Target, the AbiEi antitoxin C-terminal domain-containing protein from Microbacterium: MHAALFYRPGDRLSLSELSAARLDGHVIEVGEGYMPVDTVEGRDARATSIADLVTPRLAACGRTAAWIHGAGDQPPAVHHVRRVSASRFRSQRSFRVVFHERRLPPEEVMQIAGIAVATPLSAAVEMLFQSVIEHADDRWLRALLLADPGLGCRALAHVEQLPRRPGRRLGLNLLAEIISAQDVVTR

Starting design, a 93-residue minibinder: SEAERELQDAIEYLRYGEKWAESEEMTEKSFEAWIDDFLESFRELLKEYPDLGGYEEELEEIRELFERALSKFEKRTGVDLEKFRREFERLMN

This is the structural model for those sequences.
Amino acid sequence: MHAALFYRPGDRLSLSELSAARLDGHVIEVGEGYMPVDTVEGRDARATSIADLVTPRLAACGRTAAWIHGAGDQPPAVHHVRRVSASRFRSQRSFRVVFHERRLPPEEVMQIAGIAVATPLSAAVEMLFQSVIEHADDRWLRALLLADPGLGCRALAHVEQLPRRPGRRLGLNLLAEIISAQDVVTR
Amino acid sequence: SEAERELQDAIEYLRYGEKWAESEEMTEKSFEAWIDDFLESFRELLKEYPDLGGYEEELEEIRELFERALSKFEKRTGVDLEKFRREFERLMN
Repeated sequence: MHAALFYRPGDRLSLSELSAARLDGHVIEVGEGYMPVDTVEGRDARATSIADLVTPRLAACGRTAAWIHGAGDQPPAVHHVRRVSASRFRSQRSFRVVFHERRLPPEEVMQIAGIAVATPLSAAVEMLFQSVIEHADDRWLRALLLADPGLGCRALAHVEQLPRRPGRRLGLNLLAEIISAQDVVTR
Repeated sequence: SEAERELQDAIEYLRYGEKWAESEEMTEKSFEAWIDDFLESFRELLKEYPDLGGYEEELEEIRELFERALSKFEKRTGVDLEKFRREFERLMN
């Protein structure tokens, strides 16, 4: 997906022009903007739609990475990013972005449409531990596991092999519950 | 260092646990599972690092946070968590 095919209201076309184009069947909404109607809303389109928020020193993580990998129909209201550079830097503040201090190591990052994005496994494990340690809701985790068949089992195996850490047993229990519930639902 | 990182992870876990202890949604079963998970992890940490000289401040913070979390849950619910306090003190000695 080339960035030139993504239309943000007010850049090249006004919101009125984009709304008319949508009603005429020429563009569709993706994330915070518009793309040609024949655009497949996959990982590339979703990543392109937020490229302005994910600067070269950052990666999309958590629910934002989950959405890019196919979780849910609508983007999260607030996007989540982490530092990928080894050195710290001053991040710009935005109402639309939550910056997480802990760095993503290179092995947990992949490139999608020119931006860095946490791998599906890295996003799942991050959201899992946020759920059991920070008491965060698990809806984005569940949506990611539903969208990526087999990821739940891979995450379970990965967490089973992790060295000791607080929340590991609670995380294993939650993963097992989600996998079991989704096997019943998807039949 | 590795030991410092693991102690900080324990501190962070306990800070969230203190917040959970005040939550009306936190049940006795869930809170006890949280305590058991912490104690299991902390026991293994102490086995891995038998000499934590130089980390007295971190260990004292862990002690304070653990006691605060349990006390808050007991105050809200009336549940007796003394068995977990005894286990924690055994680990710290």

The site on the target includes the stretch V132, I133, E134 and H135, the loop residue R102, and an arginine-rich segment in which a loop (P163, R164, R165, P166, G167) leads into a helix (R168, R169, L170). Every structure and outcome described here is a computed prediction, and none has been checked by experiment.

Q: The starting design has no reliably placed binding mode, so Y16, in the binder's first helix, has no definite partner. What does Y16R do?

A: It is predicted to impair binding. The arginine variant has no dependable placement either, so contacts cannot explain the difference.

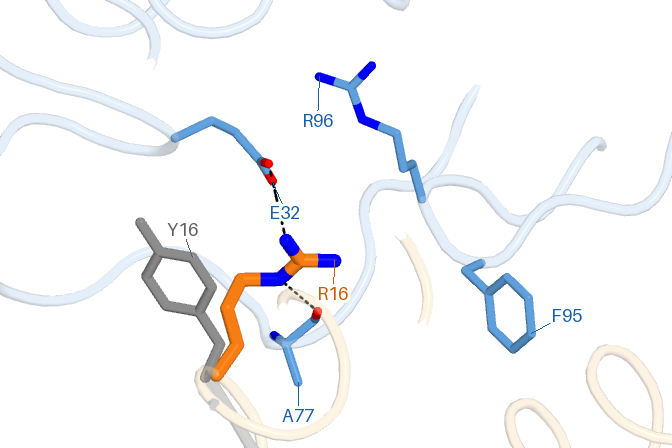
Y16R with the old binder laid onto the new pose, showing the old side chain in gray, the new one in orange and target E32, A77, F95 and R96 in blue. Throughout, dashed lines are the polar contacts of just the one model drawn; only those that persist from model to model count as bonds in the text.

Q: What if the same tyrosine becomes lysine, in Y16K?

A: This candidate ranks worse than the starting design, which remains the running best. Its position on the target is again too uncertain to interpret.

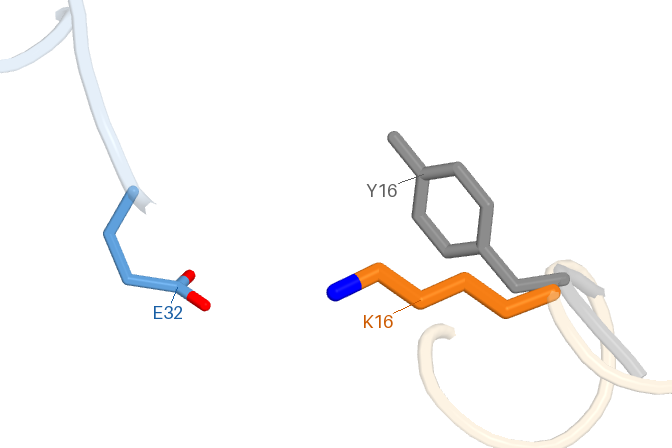
Y16K near target E32, with the old binder laid onto the new pose.

Q: Binder D9, also in the first helix, likewise has no contacts that can be assigned. How does D9Y, which trades a small acid for an aromatic ring, fare?

A: It is predicted to bind far better and becomes the running best. The binder now has a defined position, with Y9 resting against target R165. An aromatic face suits arginine's flat charged group and long stem, so this pairing may anchor the helix.

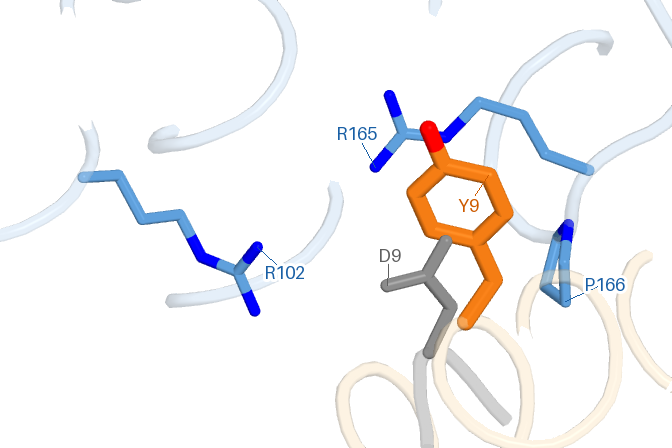
D9Y with target R102, R165 and P166.

Q: With D9Y carried forward, W34 in the binder's second helix lies against target L170. What follows from W34Y?

A: The mutation is expected to reduce affinity. Y34 only grazes target V132, I133 and L170. Binder W20 shifts from target V132 to E134, and hydrogen bonds vanish between binder K19 and the target E134 backbone, and between binder S23 and target H135. The smaller ring probably reaches this hydrophobic patch less well.

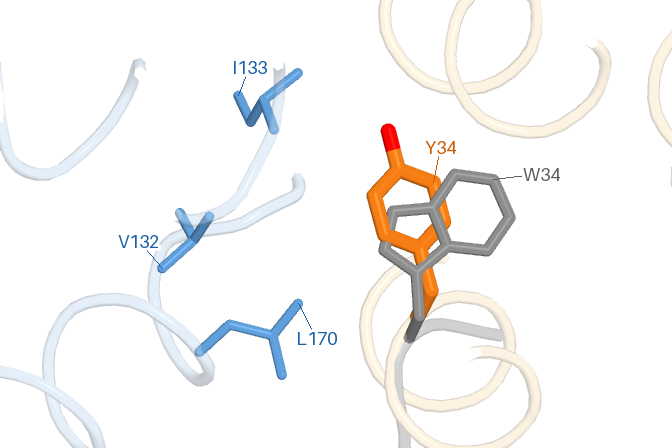
W34Y with target V132, I133 and L170.

Q: Binder E12, in the first helix, forms a salt bridge with target R102. What happens when E12D shortens the acid by one carbon?

A: The change is predicted to be neutral and is not kept. D12 gives up the bridge and just brushes target I133, which suggests that this charge pair contributes little.

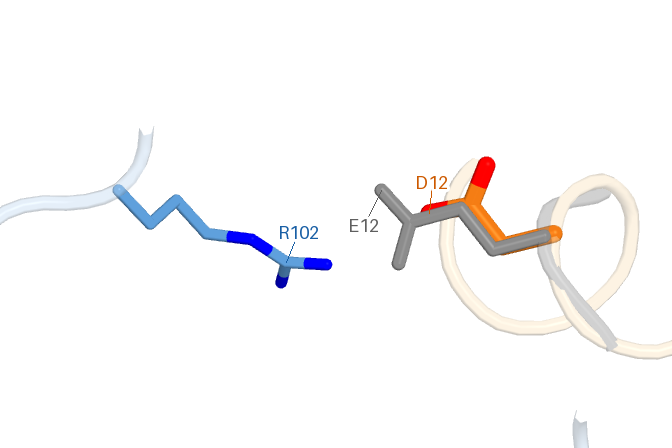
E12D with target R102.

Q: In the running best, binder Y16 sits against target I133 and E134. What does Y16K do in this setting?

A: It ranks far worse, and the binder can no longer be placed with confidence. Lysine could in principle pair with E134, but a flexible charged chain seems a poor substitute for a ring covering I133.

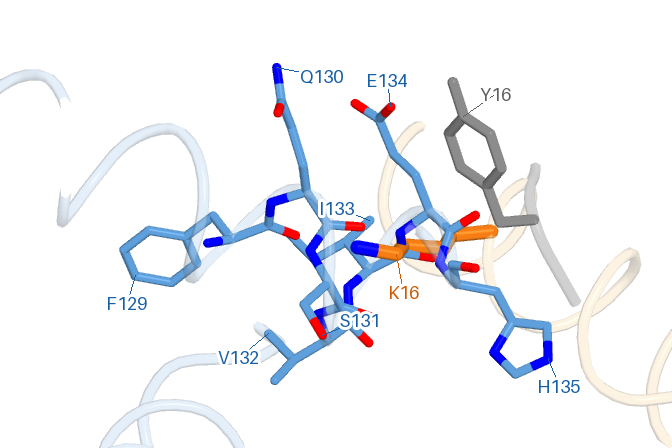
Y16K laid onto the earlier design's pose, with target residues F129 through H135.

Q: And Y16A, which reduces that same ring over target I133 and E134 to a methyl group?

A: This is predicted to be strongly deleterious. A16 still meets I133 but not E134. The hydrogen bonds from binder K19 and S23 disappear, as does the contact of binder W34 with target L170, although binder E44 gains a salt bridge to target R164. Being nonpolar is apparently not enough here, and the breadth of the ring seems to matter.

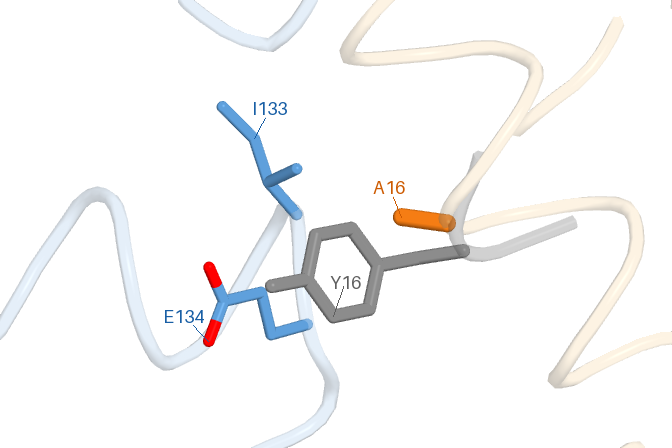
Y16A with target I133 and E134.

Q: Binder Y13, in the first helix, nestles against target I133, P166 and G167. How does the larger aromatic of Y13W compare?

A: It is predicted to bind far worse, leaving no reliable binding mode. Tyrosine sits where two parts of the site meet, and the bulkier indole may not fit between them.

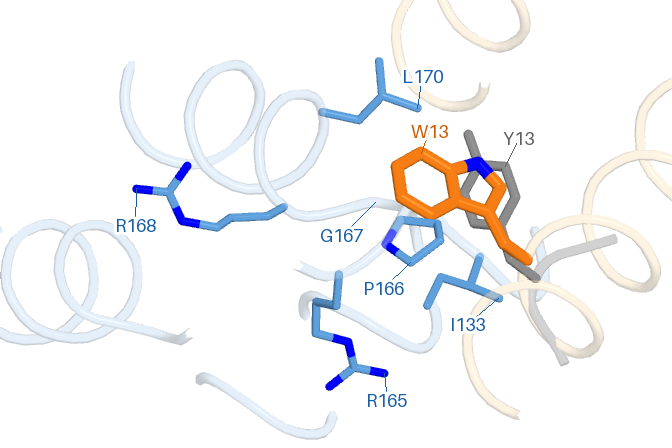
Y13W laid onto the earlier design's pose, with target I133, R165, P166, G167, R168 and L170.

Q: Binder E44, in the second helix, lies alongside target R164. What comes of placing an aromatic beside this arginine with E44W?

A: The candidate ranks far worse, and its placement becomes uncertain. Added bulk, or the loss of an acid beside a positive loop, could be responsible. An aromatic next to an arginine is therefore no general recipe.

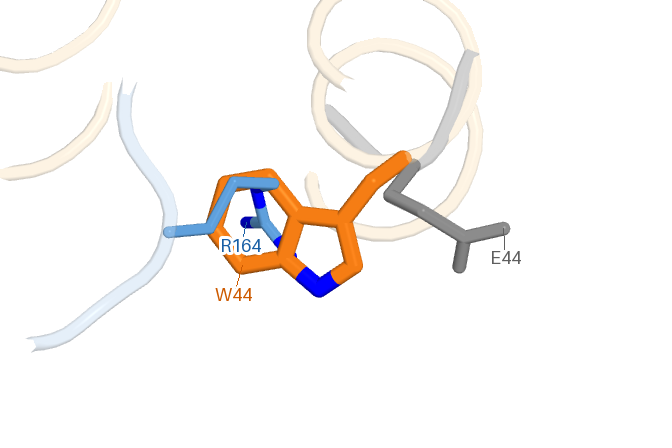
E44W laid onto the earlier design's pose, with target R164.

Q: Binder E6, early in the first helix, makes a salt bridge with target R164. What is the effect of E6S?

A: It is predicted to impair binding. S6 hardly reaches R164. Binder S41 gains contact with target R165, but binder W20, S23 and W34 lose their respective contacts with target V132, H135 and L170. The missing negative charge is a likely cause.

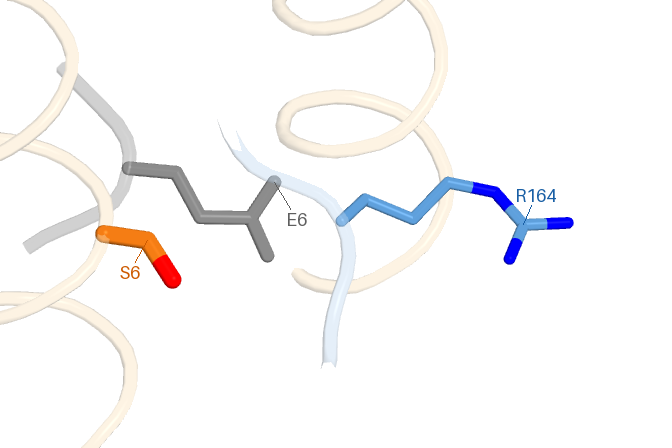
E6S with target R164.

Q: Binder Y9 rests on target R165. What happens with Y9I, which offers a branched aliphatic side chain?

A: Affinity is expected to fall sharply, and the binder has no well-defined position. Since both aspartate and isoleucine trail tyrosine, the advantage probably comes from the ring's shape and reach more than from hydrophobicity alone.

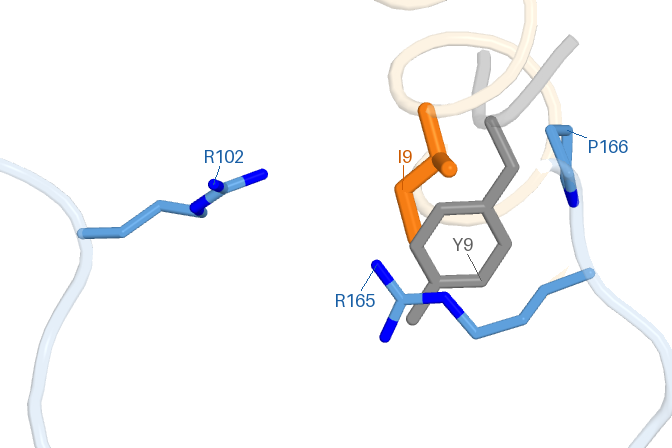
Y9I with target R102, R165 and P166.

Q: Binder F84, in the fourth helix, makes no consistent contact with the target. What does adding a hydroxyl through F84Y do?

A: The candidate ranks about the same, and the running best stands. Y84 also has no lasting contact with the target, which plausibly explains the indifference.

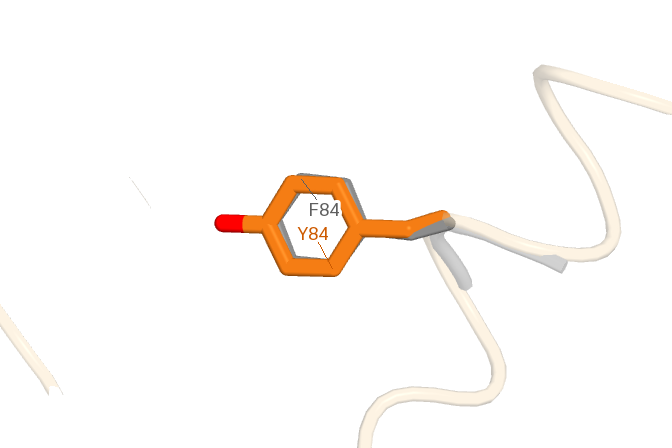
F84Y, with no target residue near enough to be drawn.

Q: Binder F38, in the second helix, makes only glancing contact with target P166. How does F38S turn out?

A: It is predicted to impair binding severely, and no dependable placement remains. So light a contact does not explain so large an effect. The phenylalanine may support the binder's own helix packing, which a small polar serine could not do.

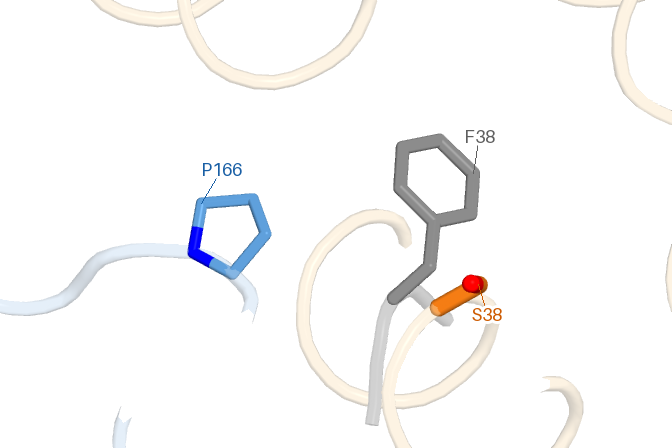
F38S with target P166.

Q: Binder E6 still bridges to target R164. What about E6D, which keeps the charge on a shorter side chain?

A: It is predicted to improve binding and becomes the running best. D6 retains the salt bridge and also lies snugly against R164. Binder D37 gains a hydrogen bond to the target R168 backbone and contact with target R169. Against this, binder R5 comes near the like-charged R164, and the binder loses the K19 and S23 hydrogen bonds and the contact of W34 with target L170. The shorter acid may draw the binder toward the arginine-rich segment, outweighing those costs.

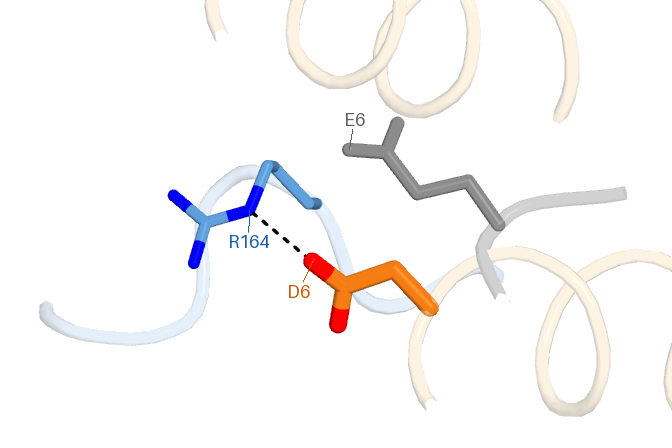
E6D with target R164.

Q: With E6D carried forward, D37 in the binder's second helix hydrogen-bonds to the backbone of target G167, R168, R169 and L170, and fits closely against G167, R169 and L170. What does D37G do?

A: It is predicted to be strongly deleterious, and the complex loses its defined arrangement. Aspartate is well suited to capping the exposed backbone NH groups at the start of a helix, and probably does so for the target here. Glycine cannot, and it may also loosen the binder's own helix.

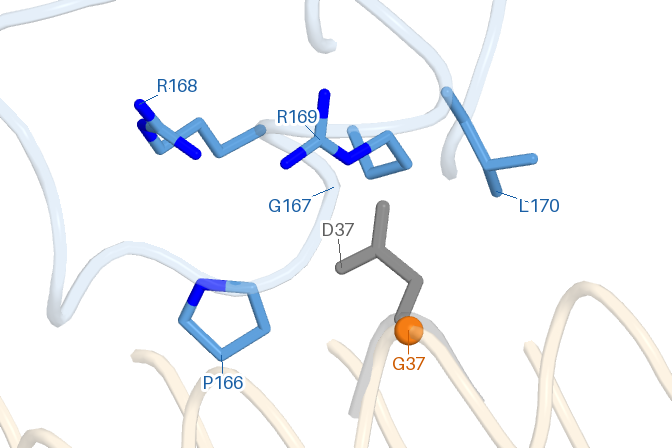
D37G laid onto the earlier design's pose, with target P166, G167, R168, R169 and L170.

The best design overall is E6D/D9Y, which has a confidently modelled interface and is predicted to bind far better than the start: SEAERDLQYAIEYLRYGEKWAESEEMTEKSFEAWIDDFLESFRELLKEYPDLGGYEEELEEIRELFERALSKFEKRTGVDLEKFRREFERLMN

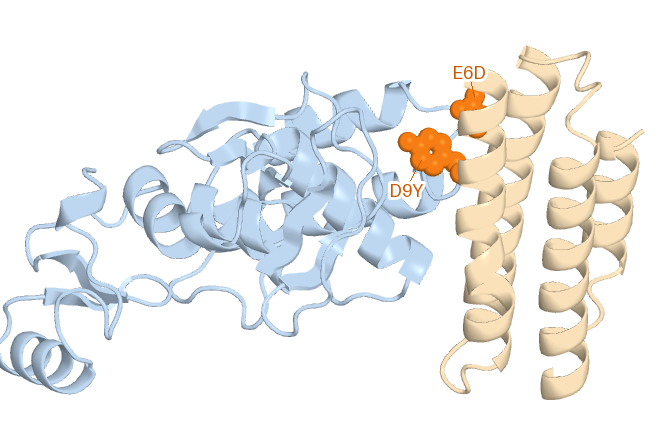
The whole final complex, with the target in pale blue, the binder in pale orange and the E6D/D9Y side chains as orange spheres.

Against this target, the predictions favor a row of aromatics on the binder's first helix: Y9 against target R165, Y13 across I133, P166 and G167, and Y16 over I133 and E134. Binder W20, which is not varied, extends the row to target H135 and hydrogen-bonds to the I133 backbone. They also favor short acids at the arginine-rich segment, with binder D6 pairing with target R164 and binder D37 holding the backbone from G167 to L170.

On the binder's second helix, F38 and E44, which finally contact target P166 and P163 respectively, are preferred to the replacements tried. So is W34, though its contact with target L170 does not persist. Binder E40 bridges to target R168 and R169, and binder S41, L45 and E48 line target R164, but no candidate tests their importance. Binder positions 12 and 84 tolerate the conservative changes made.

The predictions disfavor giving up the rings at binder positions 9, 16 and 38, putting tryptophan at 13 or 44, and removing the acid at 6 or 37.